Annotated walk-through of a three-helix minibinder against the transcriptional regulator MraZ

The target is MraZ from Asticcacaulis, a bacterial DNA-binding protein that regulates transcription. The binder covers a surface formed mostly by helices near the end of the target chain, with an edge supplied by neighboring strands. Much of this surface is nonpolar and lined with small alanines, but glutamates sit around it, so it offers both a greasy area to cover and negative charges to pair with. Everything below, shapes and outcomes alike, was computed from predicted complexes and not measured, so whether any of these designs really binds is unknown.

Target sequence: MFLSTHEKQLDAKRRLLVPQDFRAAAMVPFDGMDGFDGLYAFALRSLGCVECGGPQFFSHYKKIVDAQPFGSAPRRILEARIFGDMAKLNFDSAGRMTLPDALCEQFGLKDAVLLVGLYDRFQIWSPEAYAAHLATQEAELSGVLTELGL

Starting binder sequence: NPLANVLIYLLKKQSGNPSARRARRQLKKYLAKGKLSMLMIHRFARRWLRIVQKIKAGDDGDDEEQDKKDEAADEADAANQ

In silico complex, binder last:
Amino acid sequence: MFLSTHEKQLDAKRRLLVPQDFRAAAMVPFDGMDGFDGLYAFALRSLGCVECGGPQFFSHYKKIVDAQPFGSAPRRILEARIFGDMAKLNFDSAGRMTLPDALCEQFGLKDAVLLVGLYDRFQIWSPEAYAAHLATQEAELSGVLTELGL
Amino acid sequence: NPLANVLIYLLKKQSGNPSARRARRQLKKYLAKGKLSMLMIHRFARRWLRIVQKIKAGDDGDDEEQDKKDEAADEADAANQ
Repeated sequence: MFLSTHEKQLDAKRRLLVPQDFRAAAMVPFDGMDGFDGLYAFALRSLGCVECGGPQFFSHYKKIVDAQPFGSAPRRILEARIFGDMAKLNFDSAGRMTLPDALCEQFGLKDAVLLVGLYDRFQIWSPEAYAAHLATQEAELSGVLTELGL
Repeated sequence: NPLANVLIYLLKKQSGNPSARRARRQLKKYLAKGKLSMLMIHRFARRWLRIVQKIKAGDDGDDEEQDKKDEAADEADAANQ
């Protein structure tokens, strides 16, 4: 499971050290799919972050595609958009992964980044993007916390 | 606290702005006292965003009345901890 928020640095070669417990969580097999020494990364444009995970995370997107009729135009579009654009990133011997240039440019990932654990996945944010994200949630947060008794 | 550290950093980048300096000081105060709640973190993020947006729009971004409202809300949240 992916827990806690981590502040990390992206080096000059766009590498970042992934926390050991996140690397372990990414390797967990799911629904007949084996893990590997790495993770899947998807451009979550609606939120403005990179969303990452292991086999369970990948299986979520596969289910979205599989819900479309085989051979249909919507299915072909989703296959290209999801599977064609998903990055498969390996960890090096030190536990670092290299973020593709395109993702770093798209989401402003330069120096400091935040890794935000979400139990079954995690997200990578620039500091500015995450602060803006928090700012937009303020109005709803109090209501949600009250409803749940938190 | 990674979120507090991020917000302290972002407010420091706007240190020429009086509202940013006041917010950074208050954030550091509550962080040091162990009284920084999740709601307060979101409110500090909103303060930062407001300051940045006003500066981009050509304003000086100094809003002492709004700062007083934000500080009162922070005090209320801190008192409930």

The starting binder is an 81-residue minibinder that meets the target through its first and third helices. On helix 1, Leu3 packed against the target's Tyr130, Val6 against Leu114 and Pro127, and Leu10 against Pro127 and Glu128, while Lys13 formed a salt bridge with Glu128. On helix 3, Ala45, Arg46, Trp48 and Leu49 lay along the target's alanine-rich helix, and Arg43 and Arg46 both paired with the target's Glu138. This design was the first reference. Each variant was compared with the current reference and replaced it only if it ranked better.

The first variant carried W48K. In the reference, the binder's Trp48, on helix 3, packed against the target's Glu128, Ala131 and Ala132. The variant ranked far worse, and the reference was kept. The model gave no trustworthy placement for Lys48, so its new contacts cannot be described. A likely reason is that lysine, though it could in principle attract Glu128, lacks the broad aromatic surface that covered the two alanines.

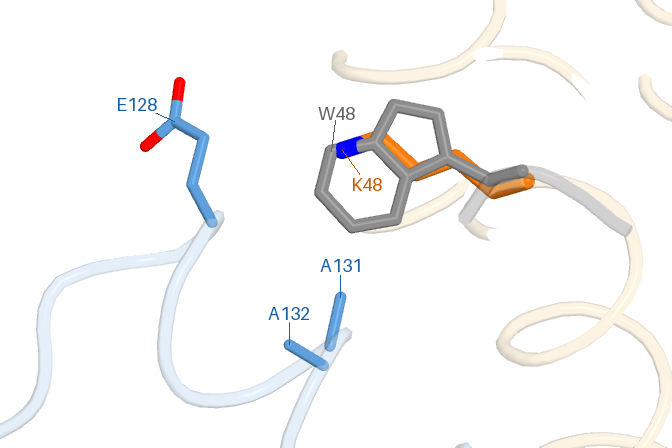
W48K in close-up, with the old side chain in gray, the new one in orange and the target's Glu128, Ala131 and Ala132 in blue. Each close-up shows one of several predicted models, with close polar atoms joined by dashes; the text follows the consensus of the predictions, so the two can differ.

The next variant carried A45L. The binder's Ala45, one helical turn or so before Trp48, packed against the target's Ala131, Leu134 and Ala135. This substitution was predicted to weaken binding by a large margin, so the reference did not change. Again the model settled on no reliable pose. Leucine is nonpolar too, so the probable problem is size: the helices may sit too close here for a larger side chain.

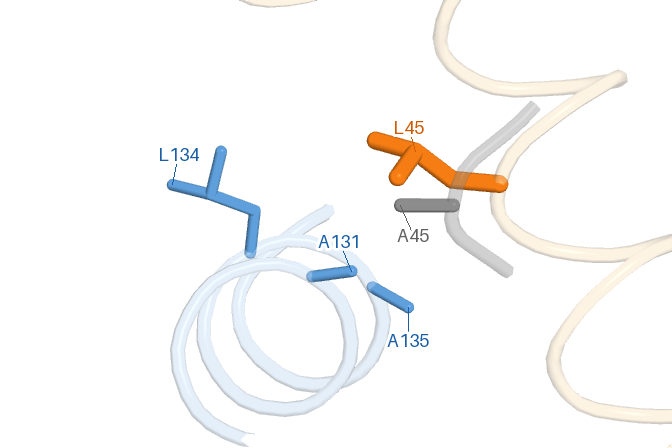
A45L in close-up, with the target's Ala131, Leu134 and Ala135.

Attention then moved to helix 1 with L10F. The binder's Leu10 packed against the target's Pro127 and Glu128. The variant was expected to hurt binding badly, and Leu10 stayed in the reference. No dependable contacts were predicted for Phe10. Both residues are nonpolar, so the bulk and flat shape of the aromatic ring are the likelier cause.

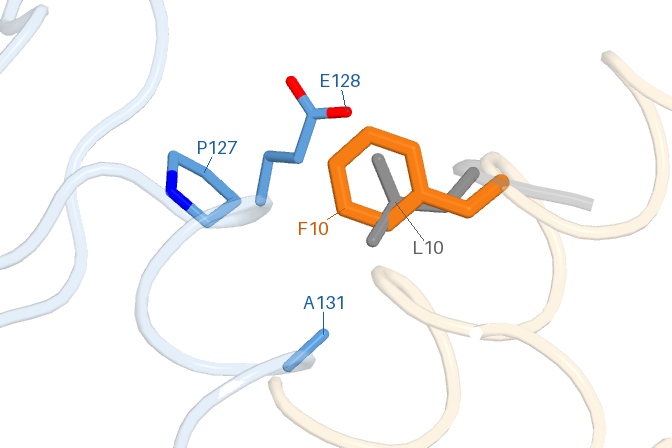
L10F in close-up, with the target's Pro127, Glu128 and Ala131.

Another variant combined three substitutions on helix 3: L39I, I41A and A45E. In the reference, the binder's Leu39 packed against the target's Leu141, Ser142 and Leu145, Ile41 made only light contact with Leu134, and Ala45 sat against Ala131, Leu134 and Ala135. The combination ranked far worse and was set aside. With no reliable pose, the three effects cannot be separated, though A45E would place a larger, charged side chain against a nonpolar patch, which is a plausible contributor.

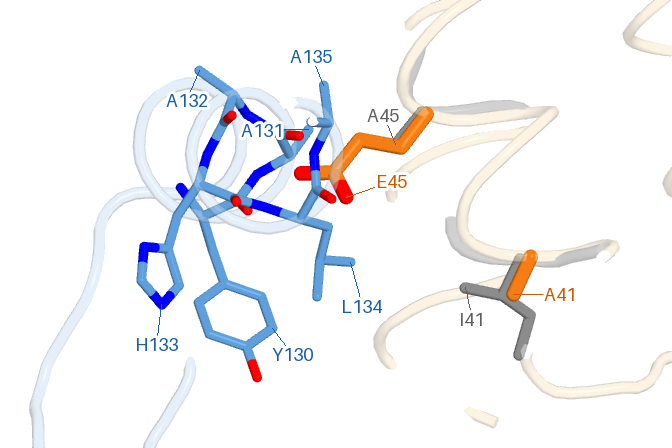
A45E and I41A in close-up, with the variant laid onto the earlier design's pose and the target's Tyr130, Ala131, Ala132, His133, Leu134 and Ala135 drawn.

The following variant joined L10M on helix 1 to I41V and R46M on helix 3. Leu10 packed against the target's Pro127 and Glu128, Ile41 lightly touched Leu134, and Arg46 packed against Ala135 while forming a salt bridge with Glu138. Together these substitutions were predicted to weaken binding greatly, and the reference stood. The new contacts could not be read with confidence. Methionine at 46 has no charge with which to pair with Glu138, which may have contributed, but no single substitution can be blamed.

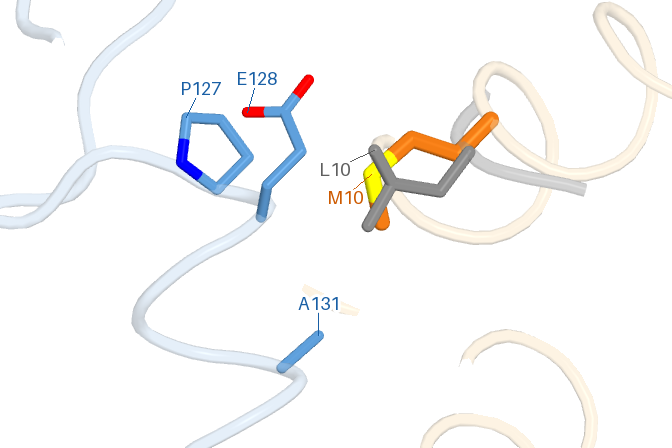
L10M in close-up, with the target's Pro127, Glu128 and Ala131.

Next came L7V, A45F and R46N together. The binder's Leu7, on helix 1, made slight contact with the target's Ala131; Ala45 packed against Ala131, Leu134 and Ala135; and Arg46 packed against Ala135 and paired with Glu138. This variant also ranked far worse, leaving the reference as it was. No trustworthy pose emerged. A45F adds much bulk where alanine had fitted, and R46N removes a positive charge, so either or both could have mattered.

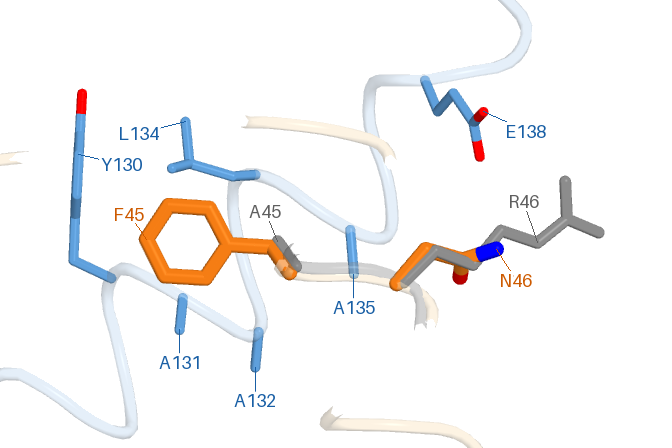
A45F and R46N in close-up, with the variant laid onto the earlier design's pose and the target's Tyr130, Ala131, Ala132, Leu134, Ala135 and Glu138 drawn.

The variant after that tested N5R alone. The binder's Asn5, on helix 1, only grazed the target's Glu7. The substitution was predicted to leave binding about unchanged, and Asn5 was retained. Arg5 did pack against Glu7 and form a salt bridge with it, as opposite charges would suggest. The likely lesson is that a new charge pair at an exposed edge need not add much, because both partners must give up some contact with water.

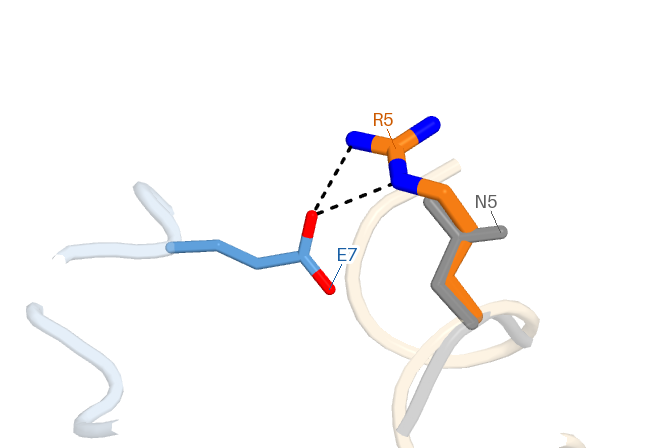
N5R in close-up, with the target's Glu7.

Then L3S, K13R and A45L were combined. The binder's Leu3 packed against the target's Tyr130, Lys13 formed a salt bridge with Glu128, and Ala45 packed against Ala131, Leu134 and Ala135. The variant was expected to hurt binding severely, and none of the three was carried forward. Its pose was too uncertain to interpret. A45L had ranked far worse by itself against this same reference, so it alone could account for the result; what L3S and K13R added is unknown.

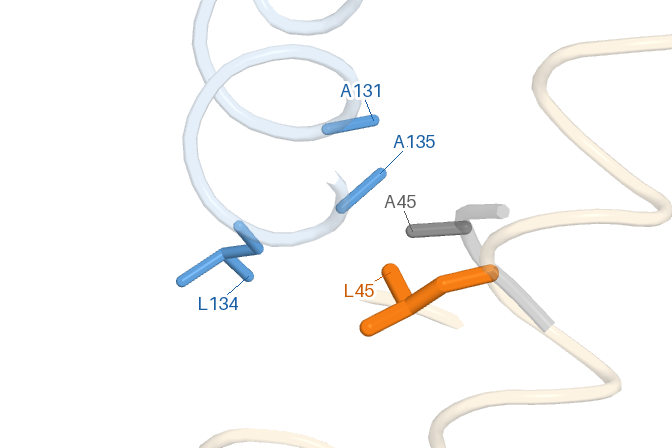
A45L in close-up, with the target's Ala131, Leu134 and Ala135.

L3M was tried by itself. Leu3, near the start of helix 1, packed against the target's Tyr130. The variant ranked about level with the reference, which therefore kept Leu3. Met3 still packed against Tyr130 and reached Leu134 as well. Swapping one nonpolar side chain for another of similar size probably preserved the character of this contact.

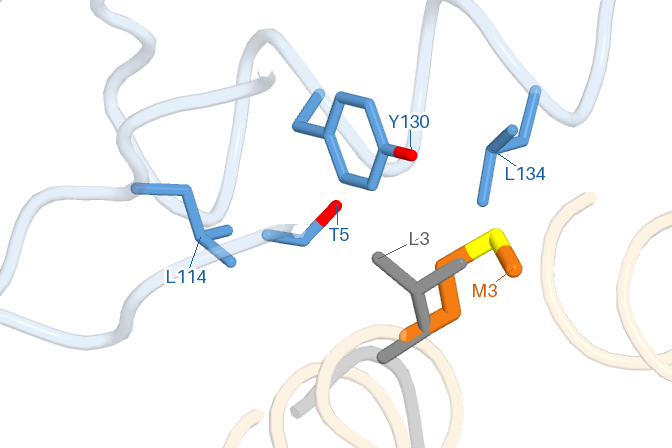
L3M in close-up, with the target's Thr5, Leu114, Tyr130 and Leu134.

The next variant carried H42R. The binder's His42, on helix 3, packed against the target's Leu134, Gln137, Glu138 and Leu141. The substitution was predicted to strengthen binding, and H42R entered the reference. Yet Arg42 made only light contact with Leu134, Ser142 and Leu145, and elsewhere Leu39 lost its packing on Ser142 while Arg43 and Arg46 lost their salt bridges with Glu138. The listed contacts do not explain the gain.

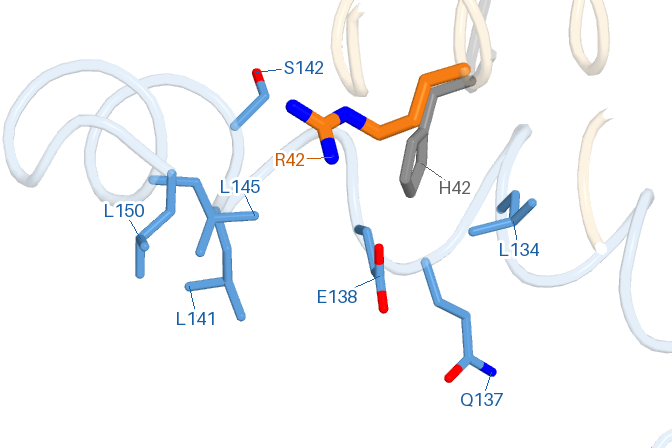
H42R in close-up, with the target's Leu134, Gln137, Glu138, Leu141, Ser142, Leu145 and Leu150.

On top of H42R, a variant brought in P2V, Y9R and K29E. In the reference, the binder's Pro2 packed against the target's Thr5 and Glu7, Tyr9 packed against Pro127, and Lys29, on helix 2, had no steady target contact. The variant ranked better, so all three substitutions joined the reference. Val2 lightly touched Thr5, Glu7 and Leu114, Arg9 formed a salt bridge with Glu7, and Glu29 remained without a steady contact. Met38 now packed against Leu134 and Leu49 against Ala132, while Asn5 lost its hydrogen bond to and packing on Glu7, and Leu10 lost its packing on Pro127. The opposite charges of Arg9 and Glu7 offer a plausible reason, but the three substitutions were not tested apart.

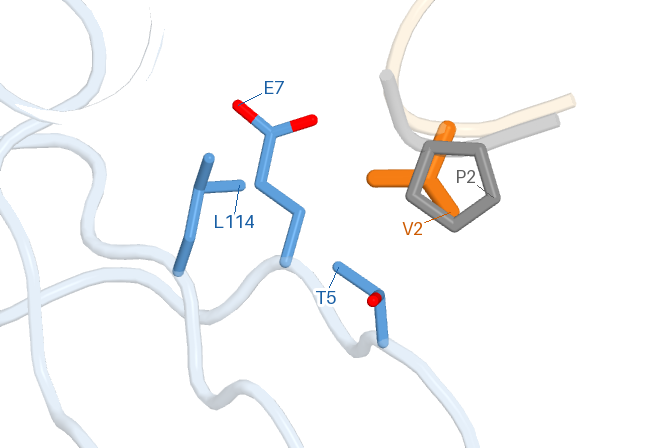
P2V in close-up, with the target's Thr5, Glu7 and Leu114.

Against this updated reference, R43E was tested alone. The binder's Arg43, on helix 3, made light contact with the target's Glu138. The variant ranked worse, and Arg43 was kept. Glu43 had no steady target contact, although the side chain of Arg46 gained a hydrogen bond to the backbone of Ala135. Placing a negative charge near the negatively charged Glu138 probably caused repulsion.

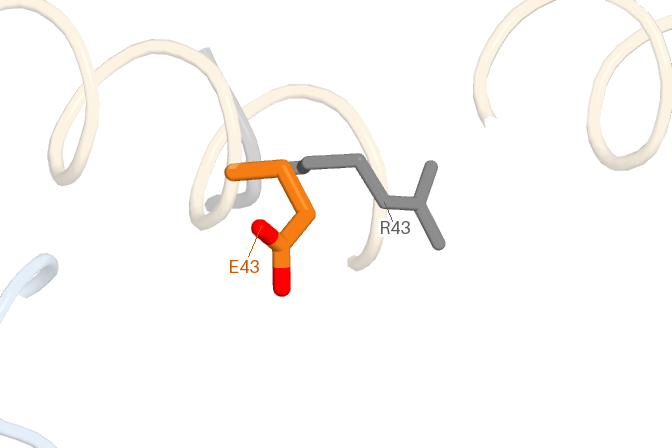
R43E in close-up; no target residue is close enough to be drawn.

Another combination held L3A, L39Y and R43M. The binder's Leu3 packed against the target's Tyr130, while Leu39 and Arg43 each lightly touched Glu138. The variant was predicted to weaken binding, and the reference remained in place. Ala3 kept only light contact with Tyr130 and Leu134, and neither Tyr39 nor Met43 had a steady contact. Arg46 again hydrogen-bonded through its side chain to the backbone of Ala135, but Met38 lost Leu134 and Leu49 lost Ala132. The smaller side chain at 3 and the missing charge at 43 may both have cost something; their shares cannot be told apart.

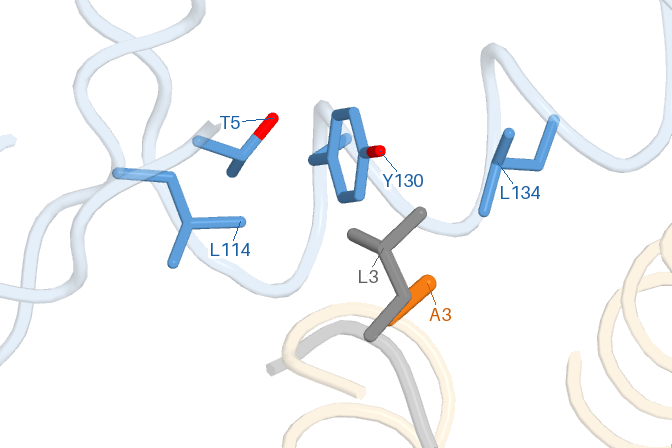
L3A in close-up, with the target's Thr5, Leu114, Tyr130 and Leu134.

The next variant changed helix 1 at three places: V2A, R9N and L10W. The binder's Val2 lightly touched the target's Thr5, Glu7 and Leu114, Arg9 formed a salt bridge with Glu7, and Leu10 packed against Glu128. The outcome was a far worse ranking, and the reference was unchanged. Ala2 packed against Thr5, Asn9 had no steady contact, and Trp10 packed against Leu114 and Pro127 and hydrogen-bonded to Glu7. Against those gains, Lys13 lost its salt bridge with Glu128, Met38 its packing on Leu134, and Trp48 its packing on Ala132. The bulk of Trp10 may have disturbed the surrounding fit, though the loss of charge at 9 could also have counted.

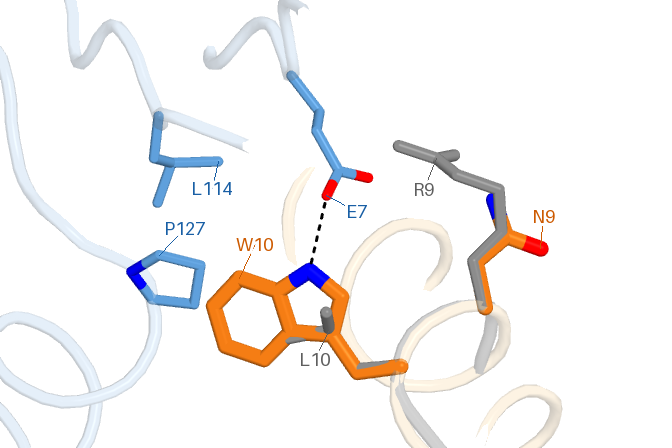
L10W and R9N in close-up, with the old binder laid onto the new pose and the target's Glu7, Leu114 and Pro127 drawn.

L3I, L10A and R46K were then introduced together. The binder's Leu3 packed against the target's Tyr130, Leu10 against Glu128, and Arg46 against Ala135, with a salt bridge to Glu138. This variant was expected to hurt binding strongly, so the reference held. Ile3 still packed against Tyr130, but Ala10 had no steady contact, and Lys46 kept Ala135 without the salt bridge. Val2 gained packing on Glu7, and Leu39 on Ser142 and Thr146, while Leu49 lost Ala132. The small Ala10 probably left a gap, but the effect of R46K cannot be separated from it.

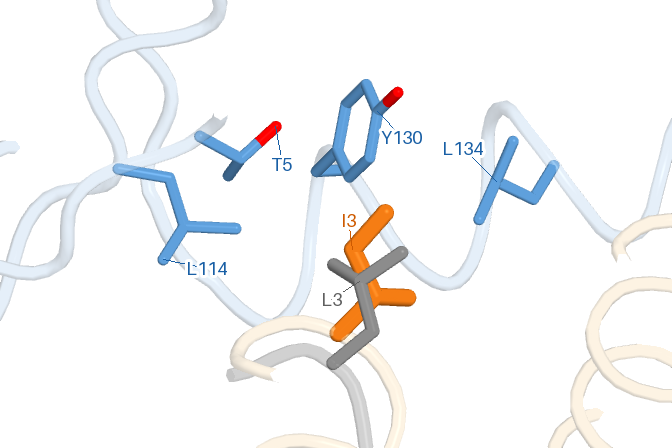
L3I in close-up, with the target's Thr5, Leu114, Tyr130 and Leu134.

A further variant combined V2S, L10F and R42A. The binder's Val2 lightly touched the target's Thr5, Glu7 and Leu114, Leu10 packed against Glu128, and Arg42 made light contact with Leu134, Ala135, Glu138, Leu145 and Leu150. It ranked far worse, and none of its substitutions was adopted. Ser2 packed against Thr5 and hydrogen-bonded through its side chain to that residue's backbone, Phe10 packed against Pro127, Glu128 and Ala131, and Ala42 packed against Glu138. Leu39 also gained Ser142, and Arg43 a salt bridge with Glu138, but Val6 lost Leu114 and Lys13 its salt bridge with Glu128. Phe10 touched more of the target, so contact alone does not explain the result; its bulk may again have suited the site poorly.

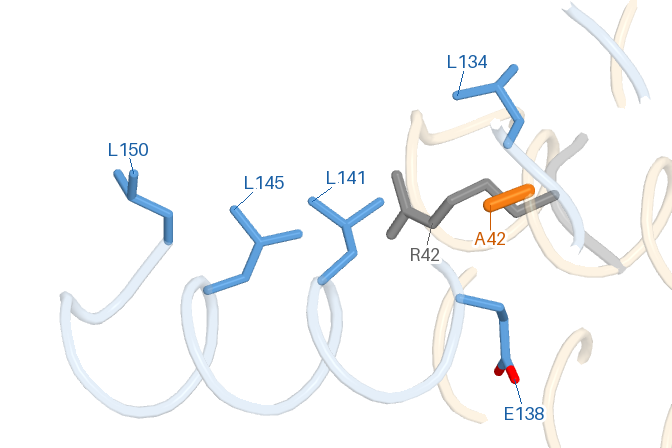
R42A in close-up, with the target's Leu134, Glu138, Leu141, Leu145 and Leu150.

The best design overall was therefore the starting binder with H42R, P2V, Y9R and K29E. It ranked far better than the start, and its interface was predicted with confidence.

Final binder sequence: NVLANVLIRLLKKQSGNPSARRARRQLKEYLAKGKLSMLMIRRFARRWLRIVQKIKAGDDGDDEEQDKKDEAADEADAANQ

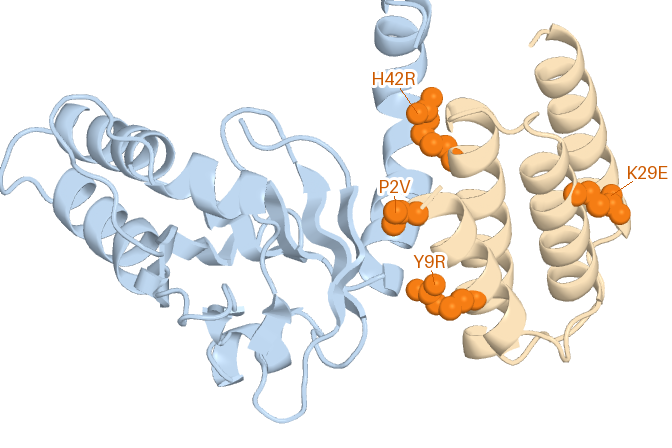
The whole final complex, with the target in pale blue, the binder in pale orange and the side chains that differ from the start as orange spheres.

For this surface of MraZ, the predictions favor a binder with a closely fitted nonpolar core and positive charges facing the target's glutamates. Position 45 called for a small side chain: leucine ranked far worse alone, and the variants containing phenylalanine or glutamate fared no better. Position 10 favored leucine. Phenylalanine ranked far worse alone, and every combination that replaced Leu10, whether with something larger, smaller or similar in size, also ranked far worse, though those had other substitutions too. Trp48 appeared important for covering Ala131 and Ala132, and lysine was a poor replacement. Position 3 accepted leucine or methionine about equally; serine, alanine and isoleucine appeared only in losing combinations, so their own effects are unclear.

Around that core, Arg43 was preferred to glutamate near the target's Glu138, and arginine was preferred to histidine at 42, for reasons the contacts leave open. Arg46 is worth keeping for its pairing with Glu138, but its replacements were never tested alone. Arg9 offers a sensible partner for Glu7, although its benefit was not separated from P2V and K29E. The N5R result warns that adding a salt bridge does not guarantee a gain. What the predictions most clearly advise against is extra bulk at 45, an aromatic ring at 10, loss of the tryptophan at 48, and negative charge at 43.